Designing a nanobody against a bacterial HAD family hydrolase

A glutamine on one helix of this bacterial HAD family hydrolase offers hydrogen bonds in the middle of a mixed surface, with leucines and a methionine nearby and acidic residues around them. The binder that meets this site is a nanobody.

Target sequence: MMEPQGLIFDCDGTLADSMPIHWRAWEQTCNRHGLKFTEERHYALGGTPSRLIFEILGKEQGVALDPLALSQEKEAAYLLMMPDVKPVEPVIAIAREHRGKLPMAIATGGQRGCIMQLLEHLDISDWFDALVTSEDVENPKPAPDTFLLAAEKIGVAPECCRAYEDTNLGMQAIRAAGMEAIDVRKIPGMLPTREEA

Starting nanobody: QVQLVETGGGLVQPGGSLRLSCTASGFTLSSFHTTWYRQAPGKQRELVAVILPNTDVTNYTDSVRGRFTISRDNTKNMVYLQMNSLKPEDTAVYYCNVGLKGSWGQGTQVTVSS

This is the structural model for those sequences.
């Protein structure tokens, strides 16, 4: 068994139990604008940038909307609720165990400002050597771009990285990056995720 | 290093107004989500208002919505919290934050009493 030379973590749903809080922000924003969006679909699209989700919804429903403005409204709503977010303790324990021993990065579909606030809330902002967001890459998950850039920033070849994810799209992105993929939904002590449904 | 300084607090009667200022050194505030928090004695720090980077997009907790306004002045690298119709329950130390470790300031005291 090969030991990894670097660790790469998704954030929402992986390090932080934030997906239910994000859903409340999605529900609030979509209801205000008459957009249909289900909790089931929110979890299925986990890892997809908010702006792209609004683009999809607008096209599907024939609604003229400003995806950037709505993404910002949804993220502002999320930030008000973000103090309710709890850490995913089994994954935090893994990151803590390797802190100072291996380079570590975050590869997320989330927005940089929100992730920075979340990491400060969880008191882990200084654990990671790199933070890669959807804003840093051309292609979102399931494309490997965020994971490949994270590996580059920590100076570790992709085949020497171990990456952690909680979504099907994210797991596809890790595999496309050529990394060892750890599905955190299968780690002992994890609660069942809604994504599997 | 990065530093945030809060000013503008004071003693005010119920119904009064105050304007708080958040000044940054070592970084540009407009590039960050800026959040105002407050902490009353014996209570946990609670979120009050947020303004997103490079936009006028804001949000507020229900307890202050309609009374408080967060805004920014990019030329002065400042974020403000205009507080109107102040109530005794608004009494707290107010802090601004941007999600950078070690950037919390001393805060500014707001006291609302008759």

Nothing here is measured: the structures and the effects on binding are both computed. Residues are numbered sequentially along each chain, not by an antibody scheme. Each mutant is made from, and compared with, the best design so far, called the template. All changes are in the binder.

Mutant 1. V57I lengthens a CDR2 valine that rests against the target's Gln72. Predicted affinity following this change turns out much lower, so the starting design remains the template. Isoleucine still meets Gln72, and the contacts do not explain the loss.

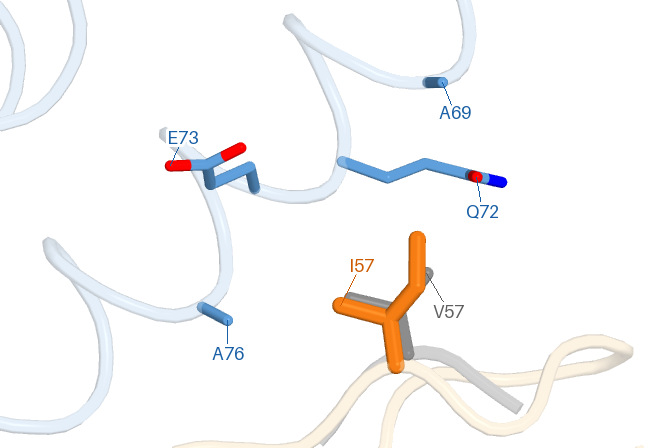
V57I beside the target's Gln72, Glu73 and Ala76, with the old side chain in gray, the new one in orange and target residues in blue. In every panel, a dashed line is a polar contact in that particular model; a bond that most other predictions lack is treated as absent in the text.

Mutant 2. L52R replaces a CDR2 leucine lying against the target's Gln72 and Ala76. If it is introduced, the computed verdict for binding is severe impairment, and the change is dropped. The complex can no longer be modelled reliably. A long, charged side chain may be a poor substitute for leucine so close to the helix.

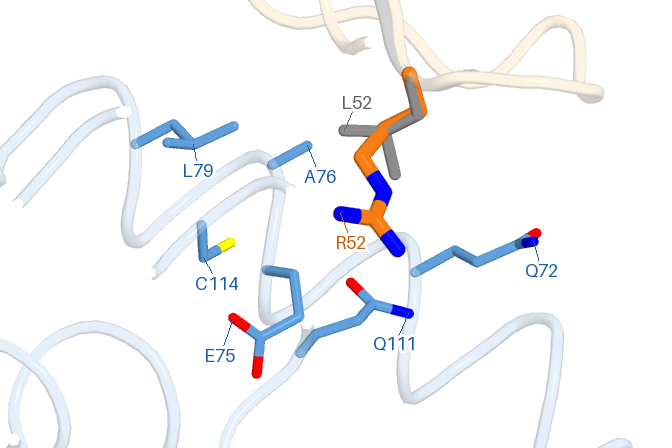
L52R laid onto the template's pose, near the target's Gln72, Glu75 and Ala76.

Mutant 3. G99Y puts a ring on a CDR3 glycine that only grazes the target's Met116, Gln117 and Glu120. Should it be adopted, the target is expected to be held far more weakly, so glycine stays. No dependable binding arrangement emerges. Tyrosine may lack room, or the loop may need glycine's backbone freedom.

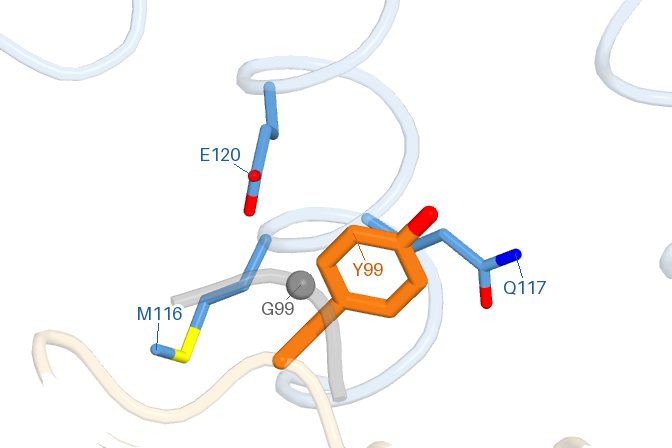
G99Y with the target's Met116, Gln117 and Glu120.

Mutant 4. H33D alters a CDR1 histidine that touches the target's Leu79 and Gly113 and makes a backbone hydrogen bond to Gln117. Modelled affinity turns out about the same, and the template stands. Aspartate keeps these contacts, though it sits near the like charge of the target's Glu75. A backbone bond can survive a change of side chain, which may help explain the tolerance.

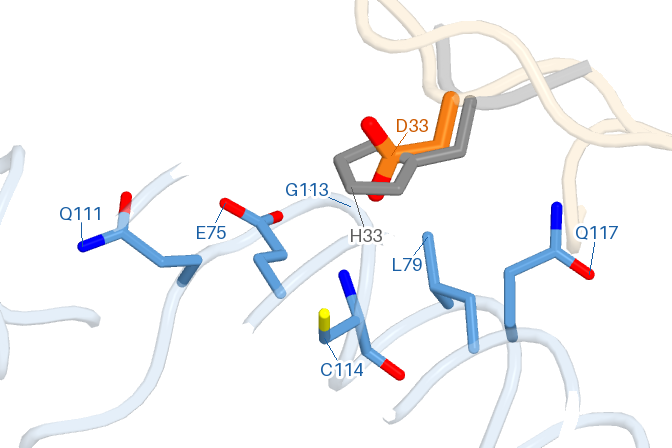
H33D among the target's Glu75, Leu79, Gly113 and Gln117.

Mutant 5. H33F gives the same histidine, next to the target's Leu79, Gly113 and Gln117, a larger, nonpolar ring. The predicted verdict is a large impairment, and histidine is retained. The mutant's placement is uncertain. Since aspartate is tolerated, the position may need modest size or polarity more than aromatic character.

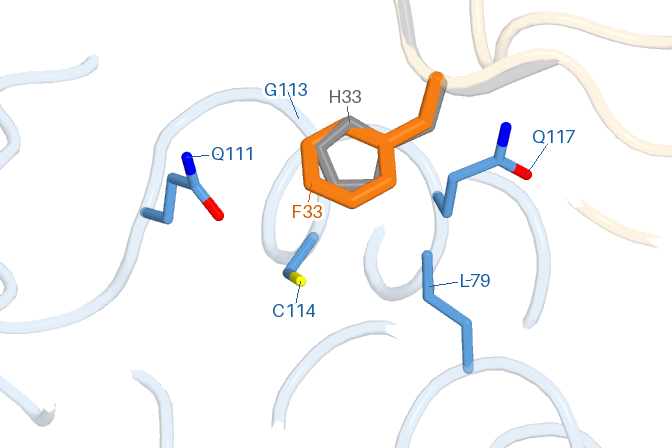
H33F with the target's Leu79, Gly113 and Gln117.

Mutant 6. V50A trims a CDR2 valine that sits against the target's Leu79 and Leu80. With alanine here, the target is predicted to be held much more weakly, so valine stays. No convincing complex forms in the model. The likely cost is lost hydrophobic contact with the leucines.

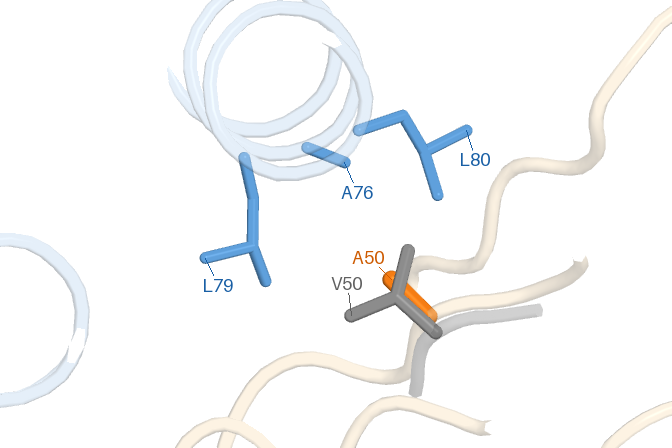
V50A facing the target's Ala76, Leu79 and Leu80.

Mutant 7. N59I replaces a CDR2 asparagine in contact with the target's Ala76 and Leu80. Computed affinity turns out far lower, and the change is discarded. The new contacts cannot be assigned with confidence. Although the neighbours are nonpolar, isoleucine's branched shape may fit poorly where the flat amide lies.

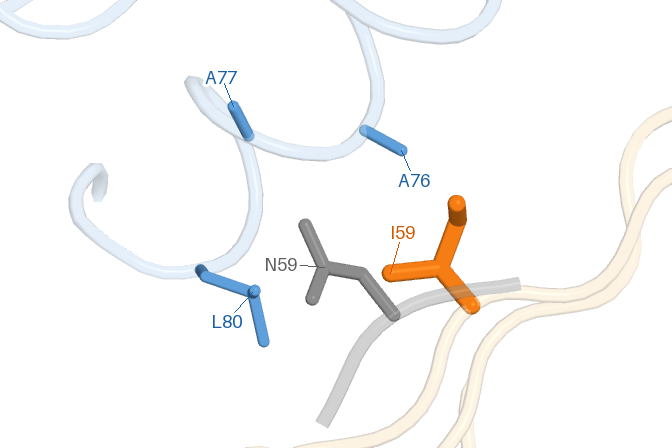
N59I near the target's Ala76, Ala77 and Leu80.

Mutant 8. K101P removes a CDR3 lysine that forms salt bridges with the target's Asp123 and Asp126. If proline is introduced, the predicted verdict is improvement, and this mutant becomes the template. The salt bridges go, and Pro101 rests against the target's Ser125. Proline restricts the backbone, so a stiffer loop may make up for the lost charge pairs.

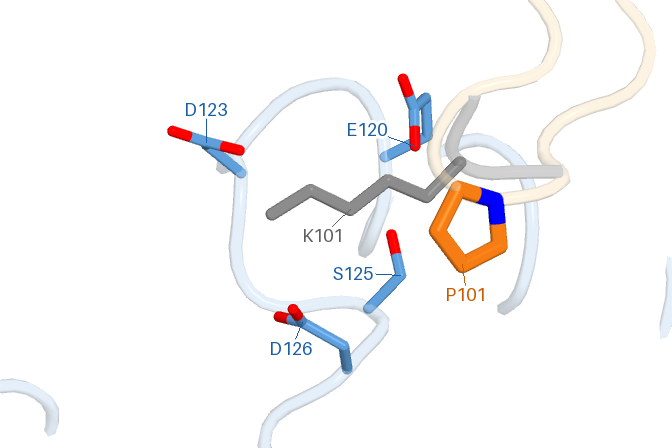
K101P with the target's Asp123, Ser125 and Asp126.

Mutant 9. F32Y and T35I come together in CDR1, where Phe32 lies on the target's Met116 and Thr35 hardly reaches its Gln117. With both adopted, the target is expected to be held more tightly, and the pair enters the template. Tyr32 keeps the methionine contact and Ile35 now presses against Gln117, while the binder's Val50 loses touch with the target's Leu79. Fuller packing around Gln117 is a plausible reason, but neither change is tested alone.

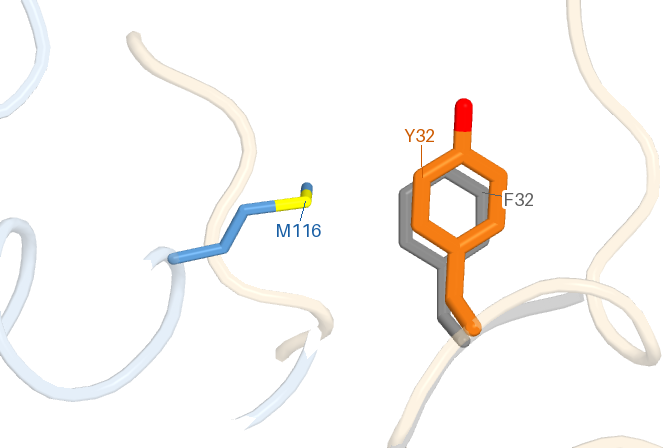
F32Y beside the target's Met116.

Mutant 10. L100V shortens a CDR3 leucine that leans on the target's Met116. Predicted affinity turns out essentially unchanged, and the template keeps leucine. Valine only brushes Met116 and Glu120, suggesting that the leucine's contact contributes little.

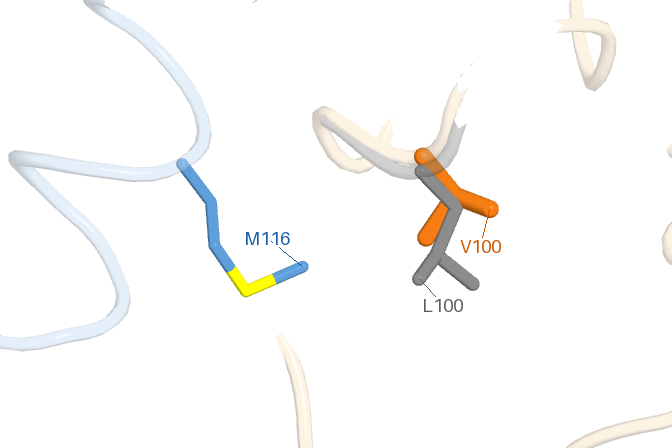
L100V beside the target's Met116.

Mutant 11. G99Y is tried on the current template, where the glycine still just skims the target's Met116, Gln117 and Glu120. The computed verdict is again severe impairment, and the change is dropped. Once more there is no reliable placement. The same result in a second background points to a local constraint on space or loop shape.

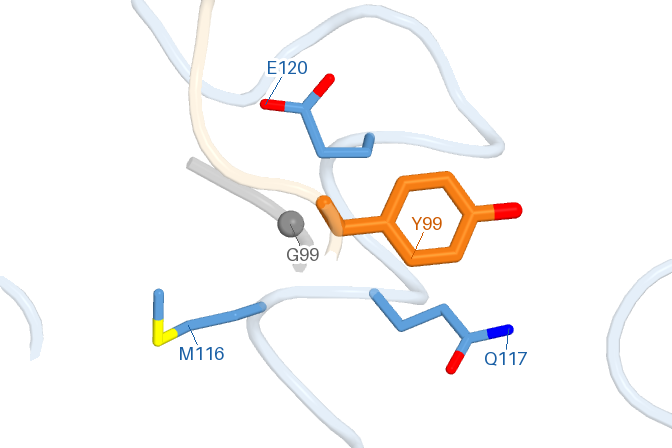
G99Y near the target's Met116, Gln117 and Glu120.

Mutant 12. H33N, V98A and G99R are combined. In this template His33 adds a hydrogen bond with the target's Glu75 to its earlier contacts, while Val98 and Gly99 in CDR3 lie at the fringe of the target's Met116 and Gln117. Should these be adopted, the modelled hold is far weaker, so none is kept. The binding arrangement is unresolved. Losing Gly99 is a reasonable suspect given G99Y, but the other changes may contribute.

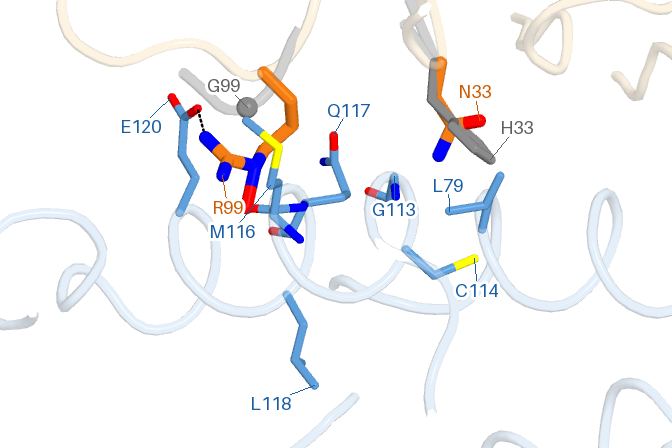
H33N and G99R with the target's Leu79, Gly113, Met116, Gln117 and Glu120.

Mutant 13. P53S, L100V and P101K are made together. Pro53 in CDR2 has no lasting target contact, Leu100 touches the target's Met116, and Pro101 its Ser125 and Asp126. Predicted affinity turns out higher, making this the template. Lys101 regains the salt bridges to Asp123 and Asp126, Val100 makes only faint contact, and Ser53 finds no steady partner. Elsewhere, the binder's His33 reaches the target's Cys114, and Val50 returns to Leu79. Since L100V alone is neutral and removing this lysine helps in mutant 8, Ser53 may let CDR2 settle differently, or lysine may suit the newer background. The combination does not separate these possibilities.

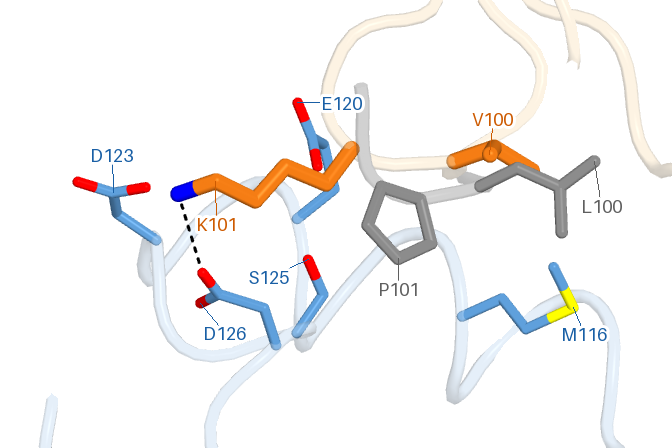
P101K and L100V with the target's Met116, Glu120, Asp123 and Asp126.

Mutant 14. L52V, T58R and V100E span CDR2 and CDR3. Leu52 lies along the target's Gln72, Glu75 and Ala76, whereas Thr58 only grazes Ala76, and Val100 Met116 and Glu120. If they are introduced, the predicted verdict is a large impairment, and the template stands. No trustworthy complex results. Shortening Leu52 may cost packing, and Glu100 may be repelled by the target's Glu120, but neither cause is isolated.

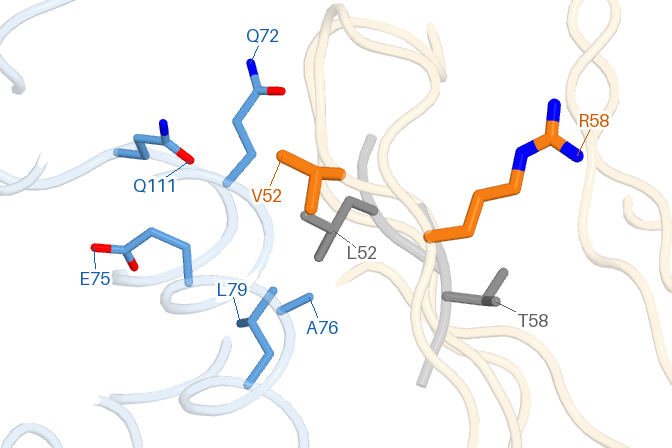
L52V and T58R with the target's Gln72, Glu75, Ala76 and Leu79.

Mutant 15. N97D and G99P both fall in CDR3. Asn97 makes a backbone hydrogen bond to the target's Gln117, and Gly99 lightly touches the same helix. With this pair, the target is expected to be held far more weakly, and both are discarded. The mutant's position is in doubt. Proline may distort a loop that relies on glycine, though the new charge at 97 could also matter.

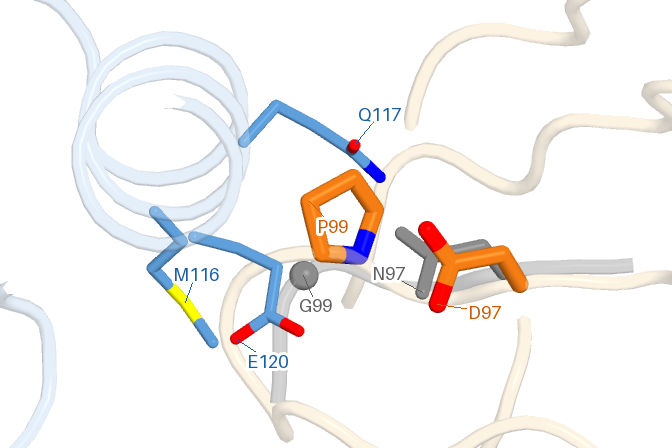
G99P and N97D laid onto the template's pose, near the target's Met116, Gln117 and Glu120.

Mutant 16. V50F enlarges the CDR2 valine that touches the target's Leu79. Computed affinity turns out much lower, so valine stays. Phenylalanine reaches Ala76, Leu79 and Leu80, but the binder's Leu47 loses Leu80, and its Leu52 loses Glu75 and Ala76. The ring seems to gain contact by wedging its neighbours away. Together with V50A, this suggests a narrow size window.

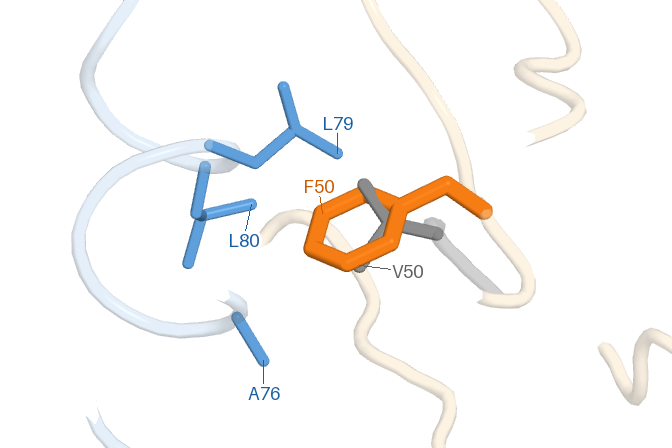
V50F facing the target's Ala76, Leu79 and Leu80.

Mutant 17. Y32F and V57I alter the residues that rest on the target's Met116 and Gln72, respectively. The predicted verdict is no appreciable change, and the template is retained. Both contacts persist, although the target's Glu75 loses its hydrogen bond with His33 and its contact with Leu52. The heavy penalty of V57I in mutant 1 thus appears to depend on the surrounding sequence, in a way the contacts do not explain.

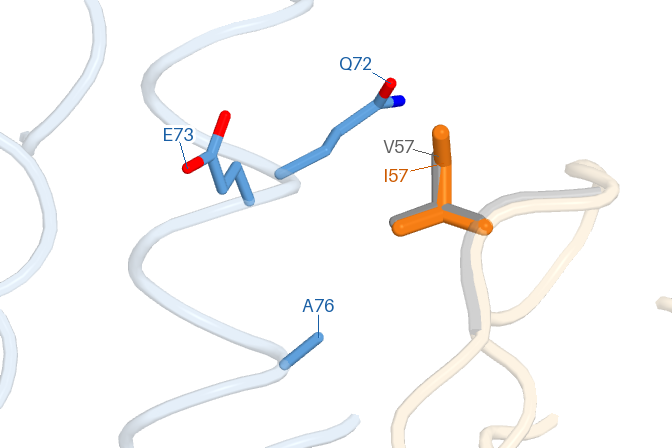
V57I with the target's Gln72, Glu73 and Ala76.

Mutant 18. Y32W, H33R and V98Y each add bulk. Tyr32 lies on the target's Met116, His33 sits among its Glu75, Leu79, Gly113, Cys114 and Gln117, and Val98 scarcely meets Met116 and Gln117. Should they be adopted, the modelled hold is far weaker, and none is carried forward. The complex cannot be placed with confidence. Crowding is a plausible cause, consistent with H33F, but no single change can be blamed.

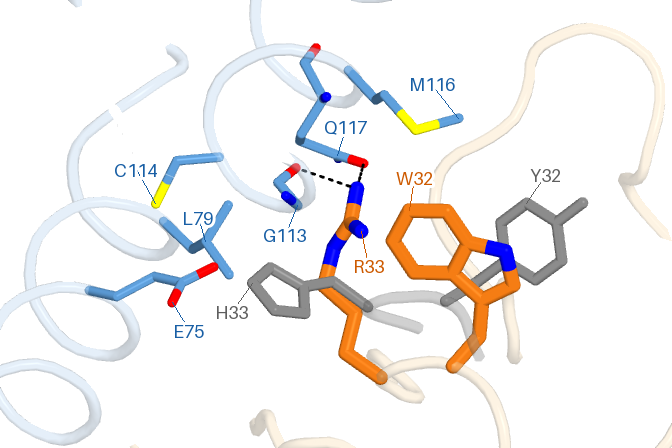
H33R and Y32W with the target's Glu75, Leu79, Gly113, Met116 and Gln117.

The best design overall is mutant 13, which differs from the start by F32Y, T35I, P53S and L100V. It is predicted to bind far better than the starting nanobody, and its interface is modelled with confidence.

Final nanobody: QVQLVETGGGLVQPGGSLRLSCTASGFTLSSYHTIWYRQAPGKQRELVAVILSNTDVTNYTDSVRGRFTISRDNTKNMVYLQMNSLKPEDTAVYYCNVGVKGSWGQGTQVTVSS

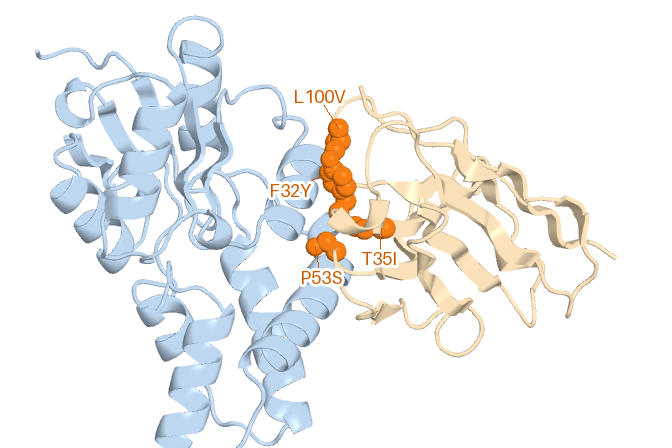
The whole final complex, with the target in pale blue, the binder in pale orange and the side chains that differ from the start as orange spheres.

What does this target want from a binder? At the centre, the predictions favor surrounding the target's Gln117 with backbone hydrogen bonds from binder positions 33 and 97 and packing from Ile35. Position 33 suits a modest polar side chain, histidine or aspartate, and position 32 a tyrosine or phenylalanine ring over the target's Met116. Along the target helix bearing Gln72, Ala76, Leu79 and Leu80, they favor the binder's aliphatic Leu47, Val50, Leu52 and Val57, together with Asn59. At the acidic edge, the binder's Trp104 hydrogen-bonds to Glu120 and its Lys101 pairs with Asp123 and Asp126, although proline at 101 is preferred in an earlier background. Position 100 accepts leucine or valine.

The predictions argue against replacing Gly99, shrinking or enlarging Val50, placing a bulky residue at 33, or putting arginine at 52 or isoleucine at 59. On this surface they favor side chains that fit the available space and leave their neighbours' contacts intact.